Engineer: The target is the thioredoxin domain of probable nucleoredoxin 3 from Arabidopsis thaliana.

Target sequence: EKLLTHESRNYVVARNGSKVLVSKLVGKTIGLYFGAHWCPPFRSFTSQLVDVYNELATTDKGSFEVILISTDRDSREFNINMTNMPWLAIPYEDRTRQDLCRIFNVKLIPALVIIGPEEKTVTTNAREMVSLYGSRSFPFTESRIVELKA

Starting binder sequence: NPDEKLSDEILERIRRILEKTGSIEKVIRWLKDYLSDNISILSEDMKEFLRRMIEFHKDLLANQ

Predicted structure:
């Protein structure tokens, strides 16, 4: 995915610091998760998102991945977030964190942006969907939202 | 937890300012005024949250 890489970096990082090639994420629905540890609503929403992520890993194995876009200014707080999260992240030092905030016009955290398998934005309102419907929100499409509201 | 409820209310106020004005500068102004006006009654955790929220929006403004 071109959004997640640049000339000198073709990977995201797992909790243990391991590199995961962005090419391995091709074909997945991706949740771009913006937030910071110092933000209490971010910490609260993270718990809900972990539940959703784990449920989808069981019911829709390999179809959903989350990438943390940390807005922390302190690498220790970034590392704390990662200890509580089962998913991946943009490296703390990487400019892609700021680039994605600009691209998606993220002005308030927490925020969850869903990118479909074809690298197109599916929704920027996924935080509300997760809060209301949990894992039933997947794949977060407009038609799914209509189904859930019926 | 009253701090969690207050933090949600602060986020909602920020959201409204952004909807009405689109102005990160006005968000920063509101946050600074709120912190200053309430500094004697806010918990240390909420003071830190407000300071970090100000910093977050200053970074957004600087990075466009």
């Amino acid at each position: 995915e071109k959004l997640l890489t640049h000339e000198s970096r073709n990977y995201v990082v797992a909790r243990n610091g391991s590199k995961v090639l962005v090419s391995k994420l091709v074909g997945k629905t991706i949740g771009l998760y913006f937030g910071a540890h110092w933000c209490p609503p971010f910490r609260s929403f993270t718990s809900q998102l972990v539940d959703v992520y784990n449920e989808l890993a069981t019911t829709d194995k390999g179809s959903f991945e989350v990438i943390l876009i940390s807005t922390d200014r302190d690498s220790r707080e970034f590392n704390i977030n990662m200890t509580n999260m089962p998913w991946l992240a943009i490296p703390y030092e990487d400019r892609t964190r700021q680039d994605l905030c600009r691209i998606f016009n993220v002005k308030l955290i927490p925020a969850l942006v869903i990118i479909g398998p074809e690298e197109k934005t599916v929704t920027t309102n996924a935080r509300e969907m997760v809060s209301l419907y949990g894992s039933r929100s997947f794949p977060f499409t407009e038609s799914r939202i209509v189904e859930l509201k019926a | 937890n009253p701090d969690e409820k207050l933090s949600d209310e602060i986020l909602e106020r920020i959201r409204r300012i952004l909807e009405k004005t689109g102005s990160i500068e006005k968000v920063i102004r509101w946050l600074k005024d709120y912190l200053s006006d309430n500094i004697s009654i806010l918990s240390e955790d909420m003071k830190e949250f407000l300071r970090r929220m100000i910093e977050f929006h200053k970074d957004l403004l600087a990075n466009q």

Analyst: All the structures and binding outcomes we discuss are computed predictions, not measurements.

Engineer: The first mutant is I24→D + F56→E. Binder I24 touches target K107, and F56 lies against target W38, T71, K107 and I109. What does the pair do to affinity?

Analyst: It lowers predicted affinity sharply, so the starting sequence remains the working design. No reliable binding pose emerges. Carboxylates probably make poor substitutes for nonpolar packing here, even near a lysine, though either edit could be responsible.

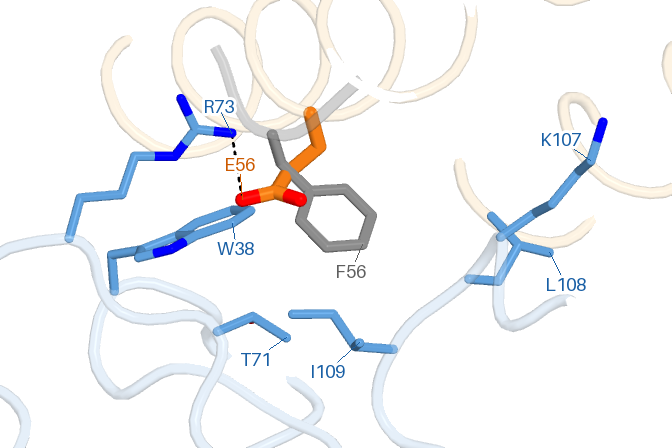
F56→E near target W38, T71, K107 and I109, with the old side chain gray, the new one orange and target residues blue. These views use one predicted model apiece and draw its polar contacts as dashes; the description keeps to bonds found in a majority of the models.

Engineer: Binder D8 grazes target P41, while F49 covers target W38, C39 and P40. Does D8→Y + F49→I reduce the binder's hold?

Analyst: No, the predicted hold becomes firmer, and both edits enter the working design. Y8 rests on target P41, and I49 keeps W38 and P40. Binder E4 gains a hydrogen bond to target S44, and N63 one to the backbone of target Q98. A ring may suit the proline surface better than aspartate, and isoleucine may fit more easily.

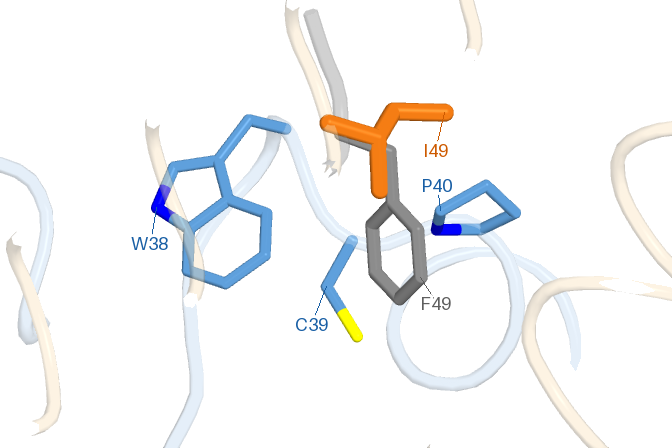
F49→I beside target W38, C39 and P40.

Engineer: Binder L11 touches target P41, and I49 meets target W38 and P40. Would L11→Q + I49→F strengthen the grip?

Analyst: No, the modelled grip weakens greatly, and neither edit stays. Q11 meets target L108 and hydrogen bonds to the I109 backbone, while F49 regains target C39. However, binder F56 loses target I109. The new bond may not repay the cost of putting a polar amide among nonpolar neighbors, or the returning ring may disturb the fit.

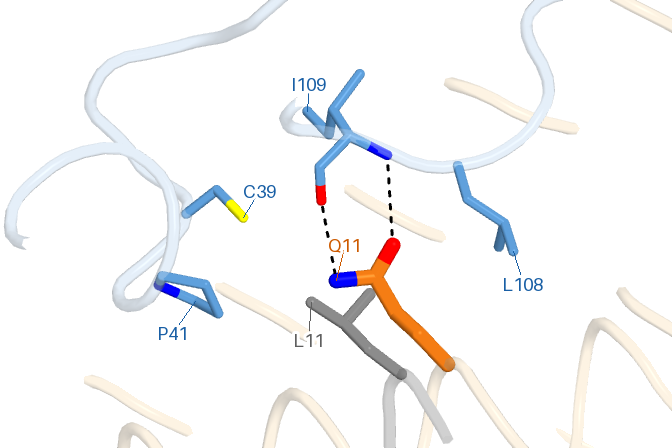
L11→Q near target P41, L108 and I109.

Engineer: In the binder's first helix, S7 touches target P40 and P41, and I14 touches target L108. How does S7→Y + I14→V affect affinity?

Analyst: Predicted affinity falls, so the working design stands. Y7 spreads across target W38 through P41 and hydrogen bonds to the I109 backbone, while V14 keeps target L108. Binder L11 trades target P41 for L108. These contacts don't readily explain the loss.

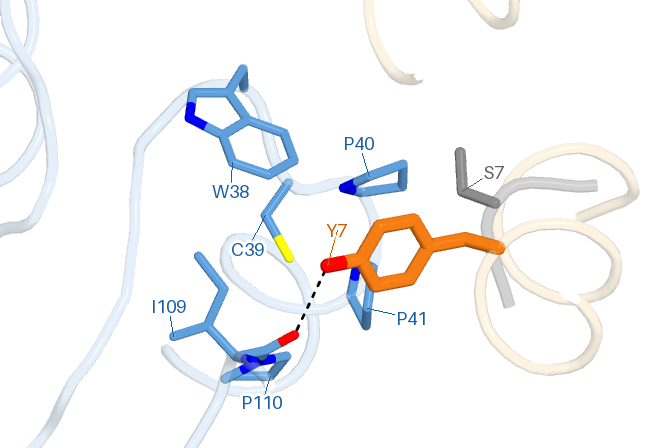
S7→Y beside target W38, C39, P40, P41 and I109.

Engineer: Late in the binder's third helix, L60 leans on target K107, and N63 touches target Q98 and bonds to its backbone. Does L60→D + N63→Q loosen the hold?

Analyst: Yes, the computed hold is reduced, and the mutant is dropped. D60 forms a salt bridge with target K107, but Q63 only brushes target Q98 and R102. Binder H57 loses its hydrogen bond to the K107 backbone, and F56 loses target W38. The added charge pair apparently cannot offset those losses.

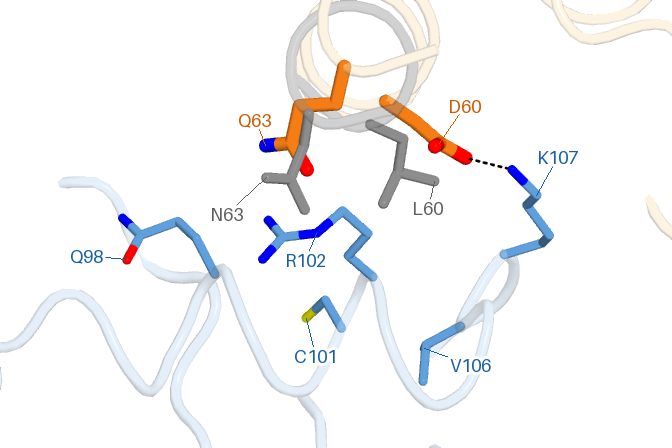
L60→D + N63→Q near target Q98, R102 and K107.

Engineer: Binder Y8 rests on target P41, and E55 makes a salt bridge with target R73. Would Y8→E + E55→G tighten the grip?

Analyst: No, predicted binding stays roughly where it is, and the working design is unchanged. E8 still touches target P41 and pairs with R127, while G55 hardly reaches target R73. One salt bridge may compensate for the other, or neither may matter much.

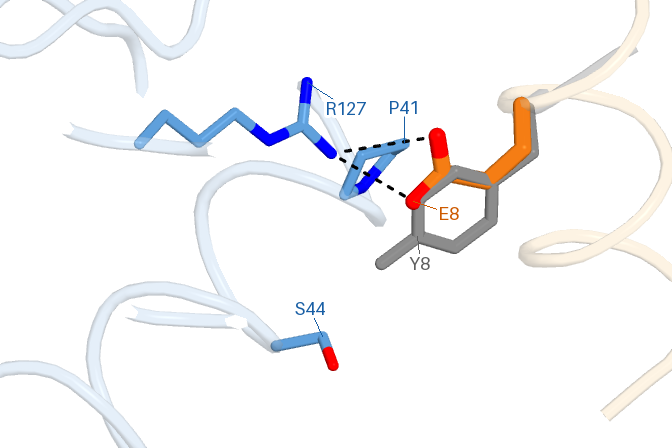
Y8→E near target P41, S44 and R127.

Engineer: Binder R52 and M53 both touch target W38, and R52 also pairs with target E77. What does R52→I + M53→W do to affinity?

Analyst: It raises predicted affinity, and this becomes the working design. I52 gives up the salt bridge and lies against target W38 and R73, while W53 spans target W38 and P41. Binder L11 and L18 both gain target L108. The broad indole plausibly fills this nonpolar patch better, although the two edits aren't separated.

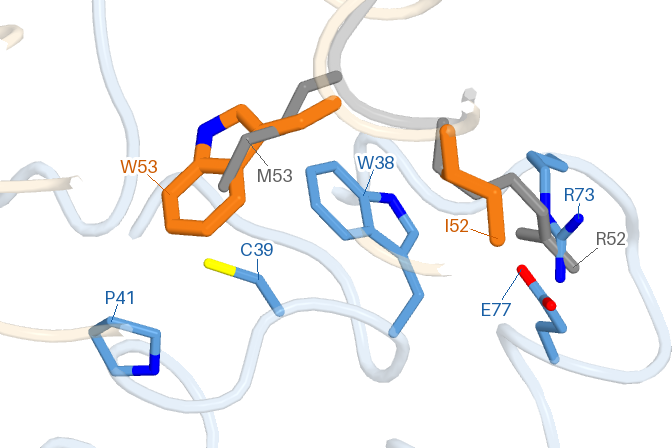
R52→I + M53→W beside target W38, P41, R73 and E77.

Engineer: Binder I49 contacts target W38 and P40, and H57 hydrogen bonds to the target's K107 backbone. Does I49→F + H57→Y reduce the hold?

Analyst: Yes, the predicted hold is much reduced, so both are discarded. Y57 keeps the backbone bond and F49 adds target C39, but binder W53 loses target P41. Both mutants restoring F49 have fared badly, which suggests that its bulk disturbs neighboring packing, though each carries another edit.

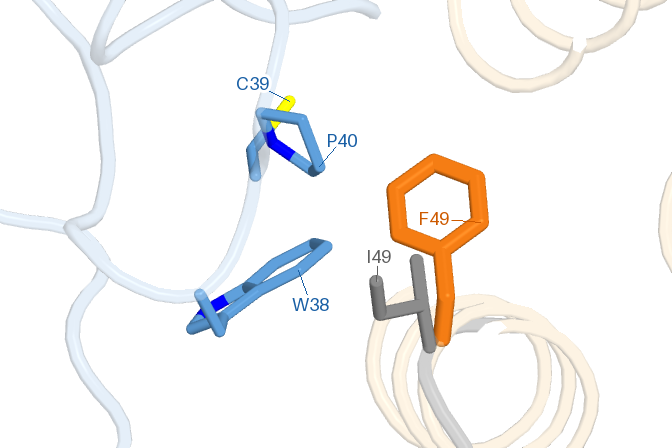
I49→F beside target W38, C39 and P40.

Engineer: Binder Y8 now touches target P41 and S44, and W53 touches target W38 and P41. Would Y8→E + W53→M strengthen the grip?

Analyst: No, the modelled grip is far weaker, and the working design stays. E8 again pairs with target R127, but M53 reaches only target W38. Since Y8→E is tolerated alongside E55→G, losing the indole is the likelier cause.

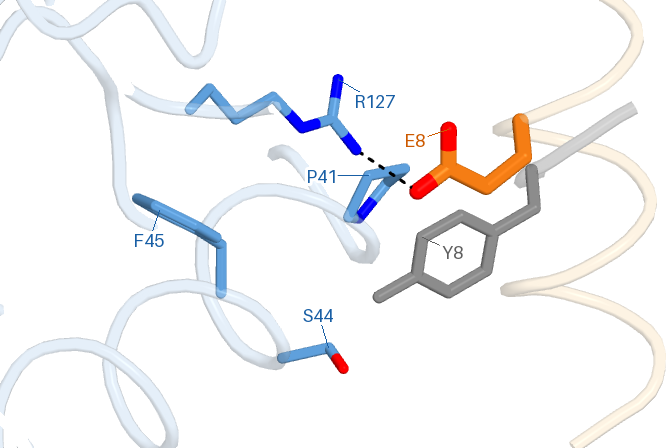
Y8→E near target P41, S44, F45 and R127.

Engineer: Binder I52 lies against target W38 and R73, and F56 against target W38, T71 and I109. What happens to affinity with I52→G + F56→M?

Analyst: Nothing meaningful; predicted affinity holds steady, and the edits aren't adopted. M56 keeps the same three partners, so a flexible nonpolar chain seems able to stand in for the ring. G52 makes little contact, but binder E48 gains a salt bridge to target R73, and W53 reaches target C39.

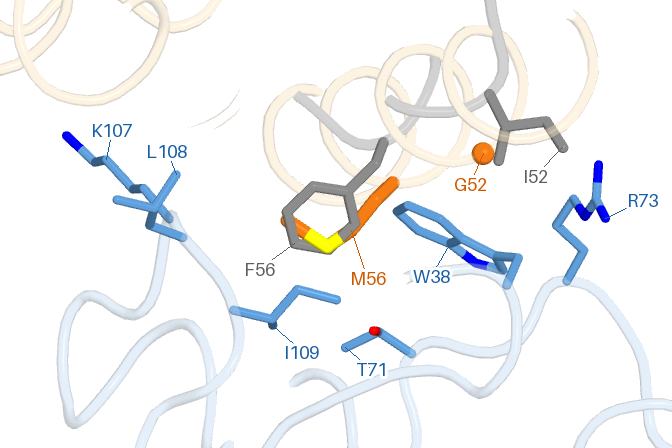
I52→G + F56→M near target W38, T71, R73 and I109.

Engineer: Binder E48 only skims target R73, while I52 touches both that arginine and target W38. Does E48→D + I52→G weaken the hold?

Analyst: No, the predicted hold becomes firmer, and both edits join the working design. D48 engages target R73 through a salt bridge and a backbone hydrogen bond. G52 scarcely meets the target, while binder W53 gains target C39 and I109. Glycine may make room for a closer approach. It brings no gain alongside F56→M, which points to the shorter acid or the combination.

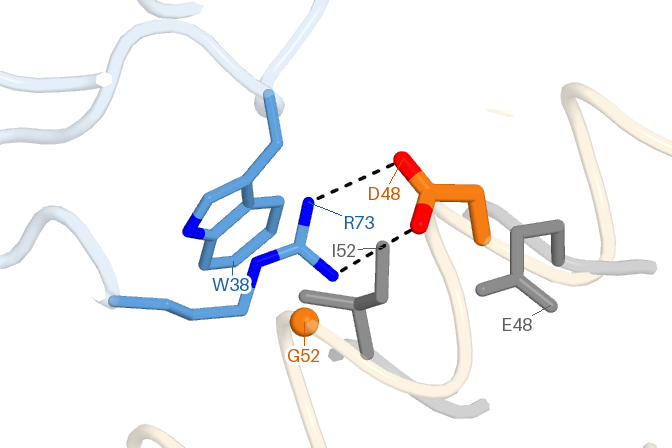
E48→D + I52→G beside target W38 and R73.

Engineer: Binder E55 now just grazes target R73, and F56 sits against target T71, K107 and I109. Would E55→Q + F56→S improve the grip?

Analyst: No, the computed grip weakens drastically, and the mutant is rejected. The binder has no dependable placement. With E55 making so little contact, the likelier problem is that small, polar serine cannot replace the ring's packing.

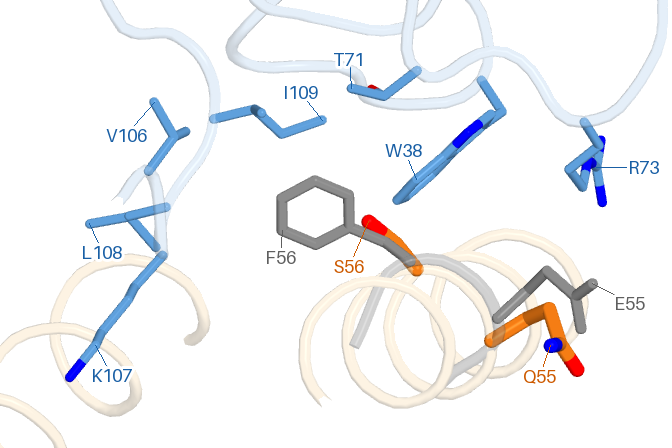
E55→Q + F56→S near target T71, R73, K107 and I109.

Engineer: Binder I14 touches target L108, and F56 has those same three partners. What does I14→V + F56→W do to affinity?

Analyst: It lowers predicted affinity steeply, so neither is kept. V14 retains target L108, and W56 adds target V106 and L108. Yet binder W53 loses target I109, and D48 loses its hydrogen bond to target R73. The larger ring may push its helix out of position, though I14→V also appears in an earlier losing mutant.

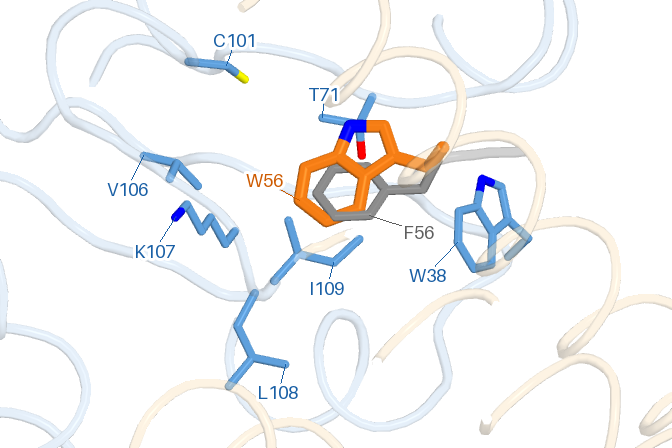
F56→W among target T71, V106, K107, L108 and I109.

Engineer: Binder W53 covers target W38, C39, L108 and I109, and H57 bonds to the target's K107 backbone. Does W53→M + H57→E reduce the hold?

Analyst: Yes, the expected hold drops a long way, and the working design stands. M53 touches only target W38, and E57 hardly engages target K107 despite their opposite charges. Losing broad packing and a backbone bond together probably accounts for it.

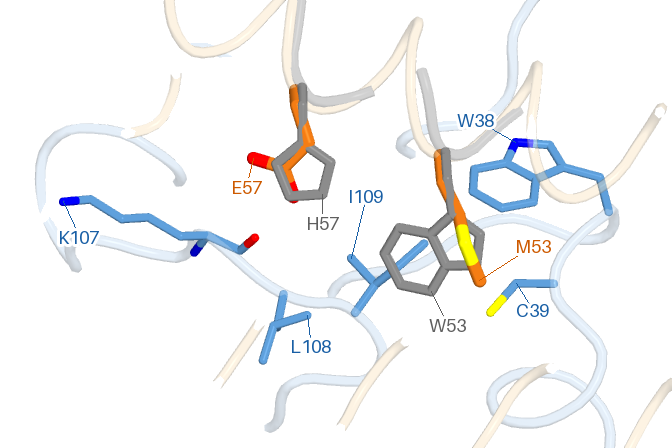
W53→M + H57→E near target W38, C39, K107, L108 and I109.

Engineer: Binder Y8 rests on target P41 and hydrogen bonds to S44, while L18 touches target K107. Would Y8→L + L18→F strengthen the grip?

Analyst: No, it weakens the predicted grip, and both are left out. L8 keeps target P41 and F18 keeps target K107, but leucine has no hydroxyl to offer target S44. That missing bond may matter, as may the extra bulk at binder position 18.

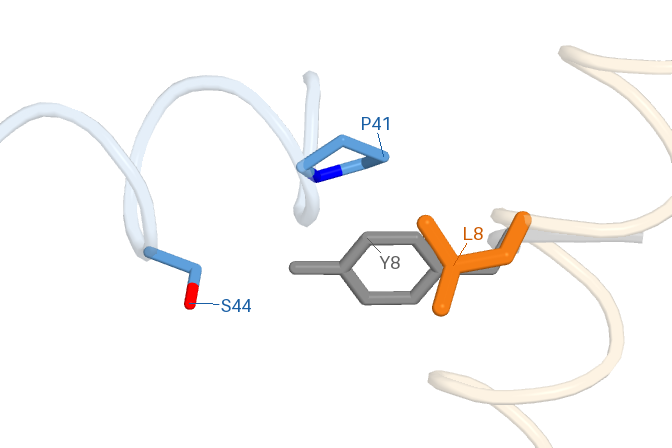
Y8→L beside target P41 and S44.

Engineer: With binder E55 skimming target R73, and F56 against target T71, K107 and I109, how does E55→N + F56→R change affinity?

Analyst: Modelled affinity falls heavily, so the working design is retained. The binder shifts, and its S7, Y8 and L11 lose contacts with the target prolines. N55 has no consistent partner. R56 meets target P41 and L108 and bonds to the I109 and P110 backbones, but lies against positively charged R127. Charge repulsion and lost packing probably outweigh the new bonds.

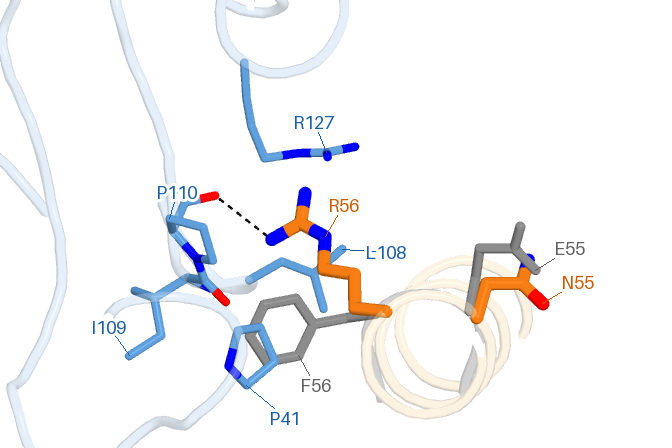
E55→N + F56→R, with the two binders overlaid, near target P41, L108, I109, P110 and R127.

Engineer: Binder I49 touches target P40, and W53 covers target W38, C39, L108 and I109. Does I49→R + W53→K loosen the hold?

Analyst: Yes, the predicted hold is severely reduced, and neither edit survives. No convincing bound arrangement appears. Two positive charges would probably have to shed water against a largely nonpolar surface, with little in return.

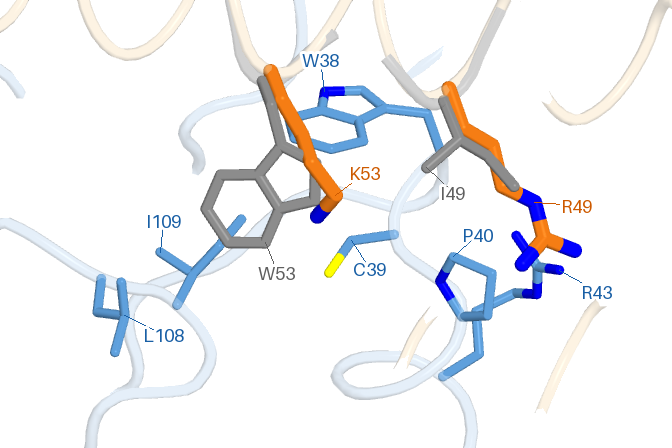
I49→R + W53→K, overlaid on the working design, near target W38, C39, P40, L108 and I109.

Engineer: Binder L18 and F56 both touch target K107, with F56 also meeting target T71 and I109. Would L18→G + F56→I tighten the grip?

Analyst: No, the computed grip is far weaker, and the mutant is set aside. Its placement is too uncertain to assign contacts. Glycine removes packing and may destabilize the first helix, while branched isoleucine may lack the reach of phenylalanine or methionine.

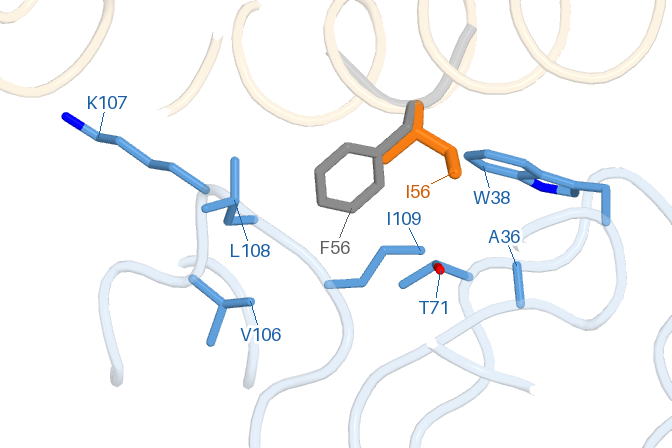
F56→I, overlaid on the working design, near target W38, T71, K107 and I109.

Engineer: Which design comes out best overall?

Analyst: The working design carrying D8→Y + E48→D + F49→I + R52→G + M53→W. It is predicted to bind far better than the start, with a confidently modelled interface.

Final sequence: NPDEKLSYEILERIRRILEKTGSIEKVIRWLKDYLSDNISILSEDMKDILRGWIEFHKDLLANQ

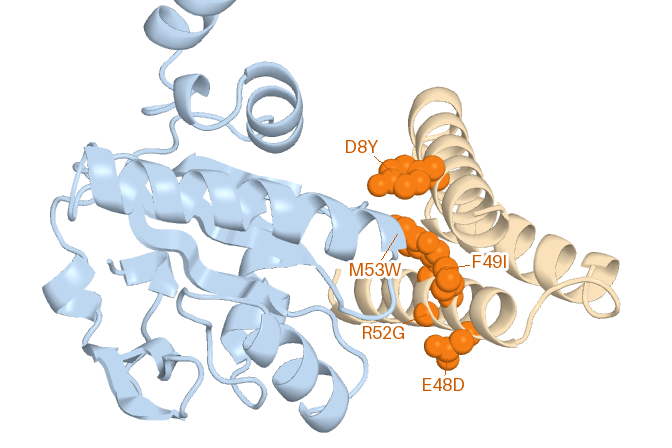
The whole final complex, with the target pale blue, the binder pale orange and side chains that differ from the start as orange spheres.

Engineer: What does this target want from a binder?

Analyst: The predictions favor well-fitted nonpolar packing across target W38 through P41 and K107 through I109. On the binder's third helix, that means tryptophan at 53, isoleucine at 49 and phenylalanine at 56, where methionine also seems tolerated. Binder L11, I14 and R15 cover target L108, while binder L18, I24 and L60 surround target K107.

Around that core, they favor a few well-placed polar contacts: binder Y8 to target S44, binder H57 to the target's K107 backbone, and binder D48 to target R73, accompanied by glycine at 52.

They disfavor charged or small polar residues in the core, phenylalanine at 49, methionine at 53, and tryptophan or isoleucine at 56, though paired edits make each preference an inference. Extra contacts and salt bridges do not reliably improve predicted binding, especially when they come at the expense of existing packing or backbone hydrogen bonds.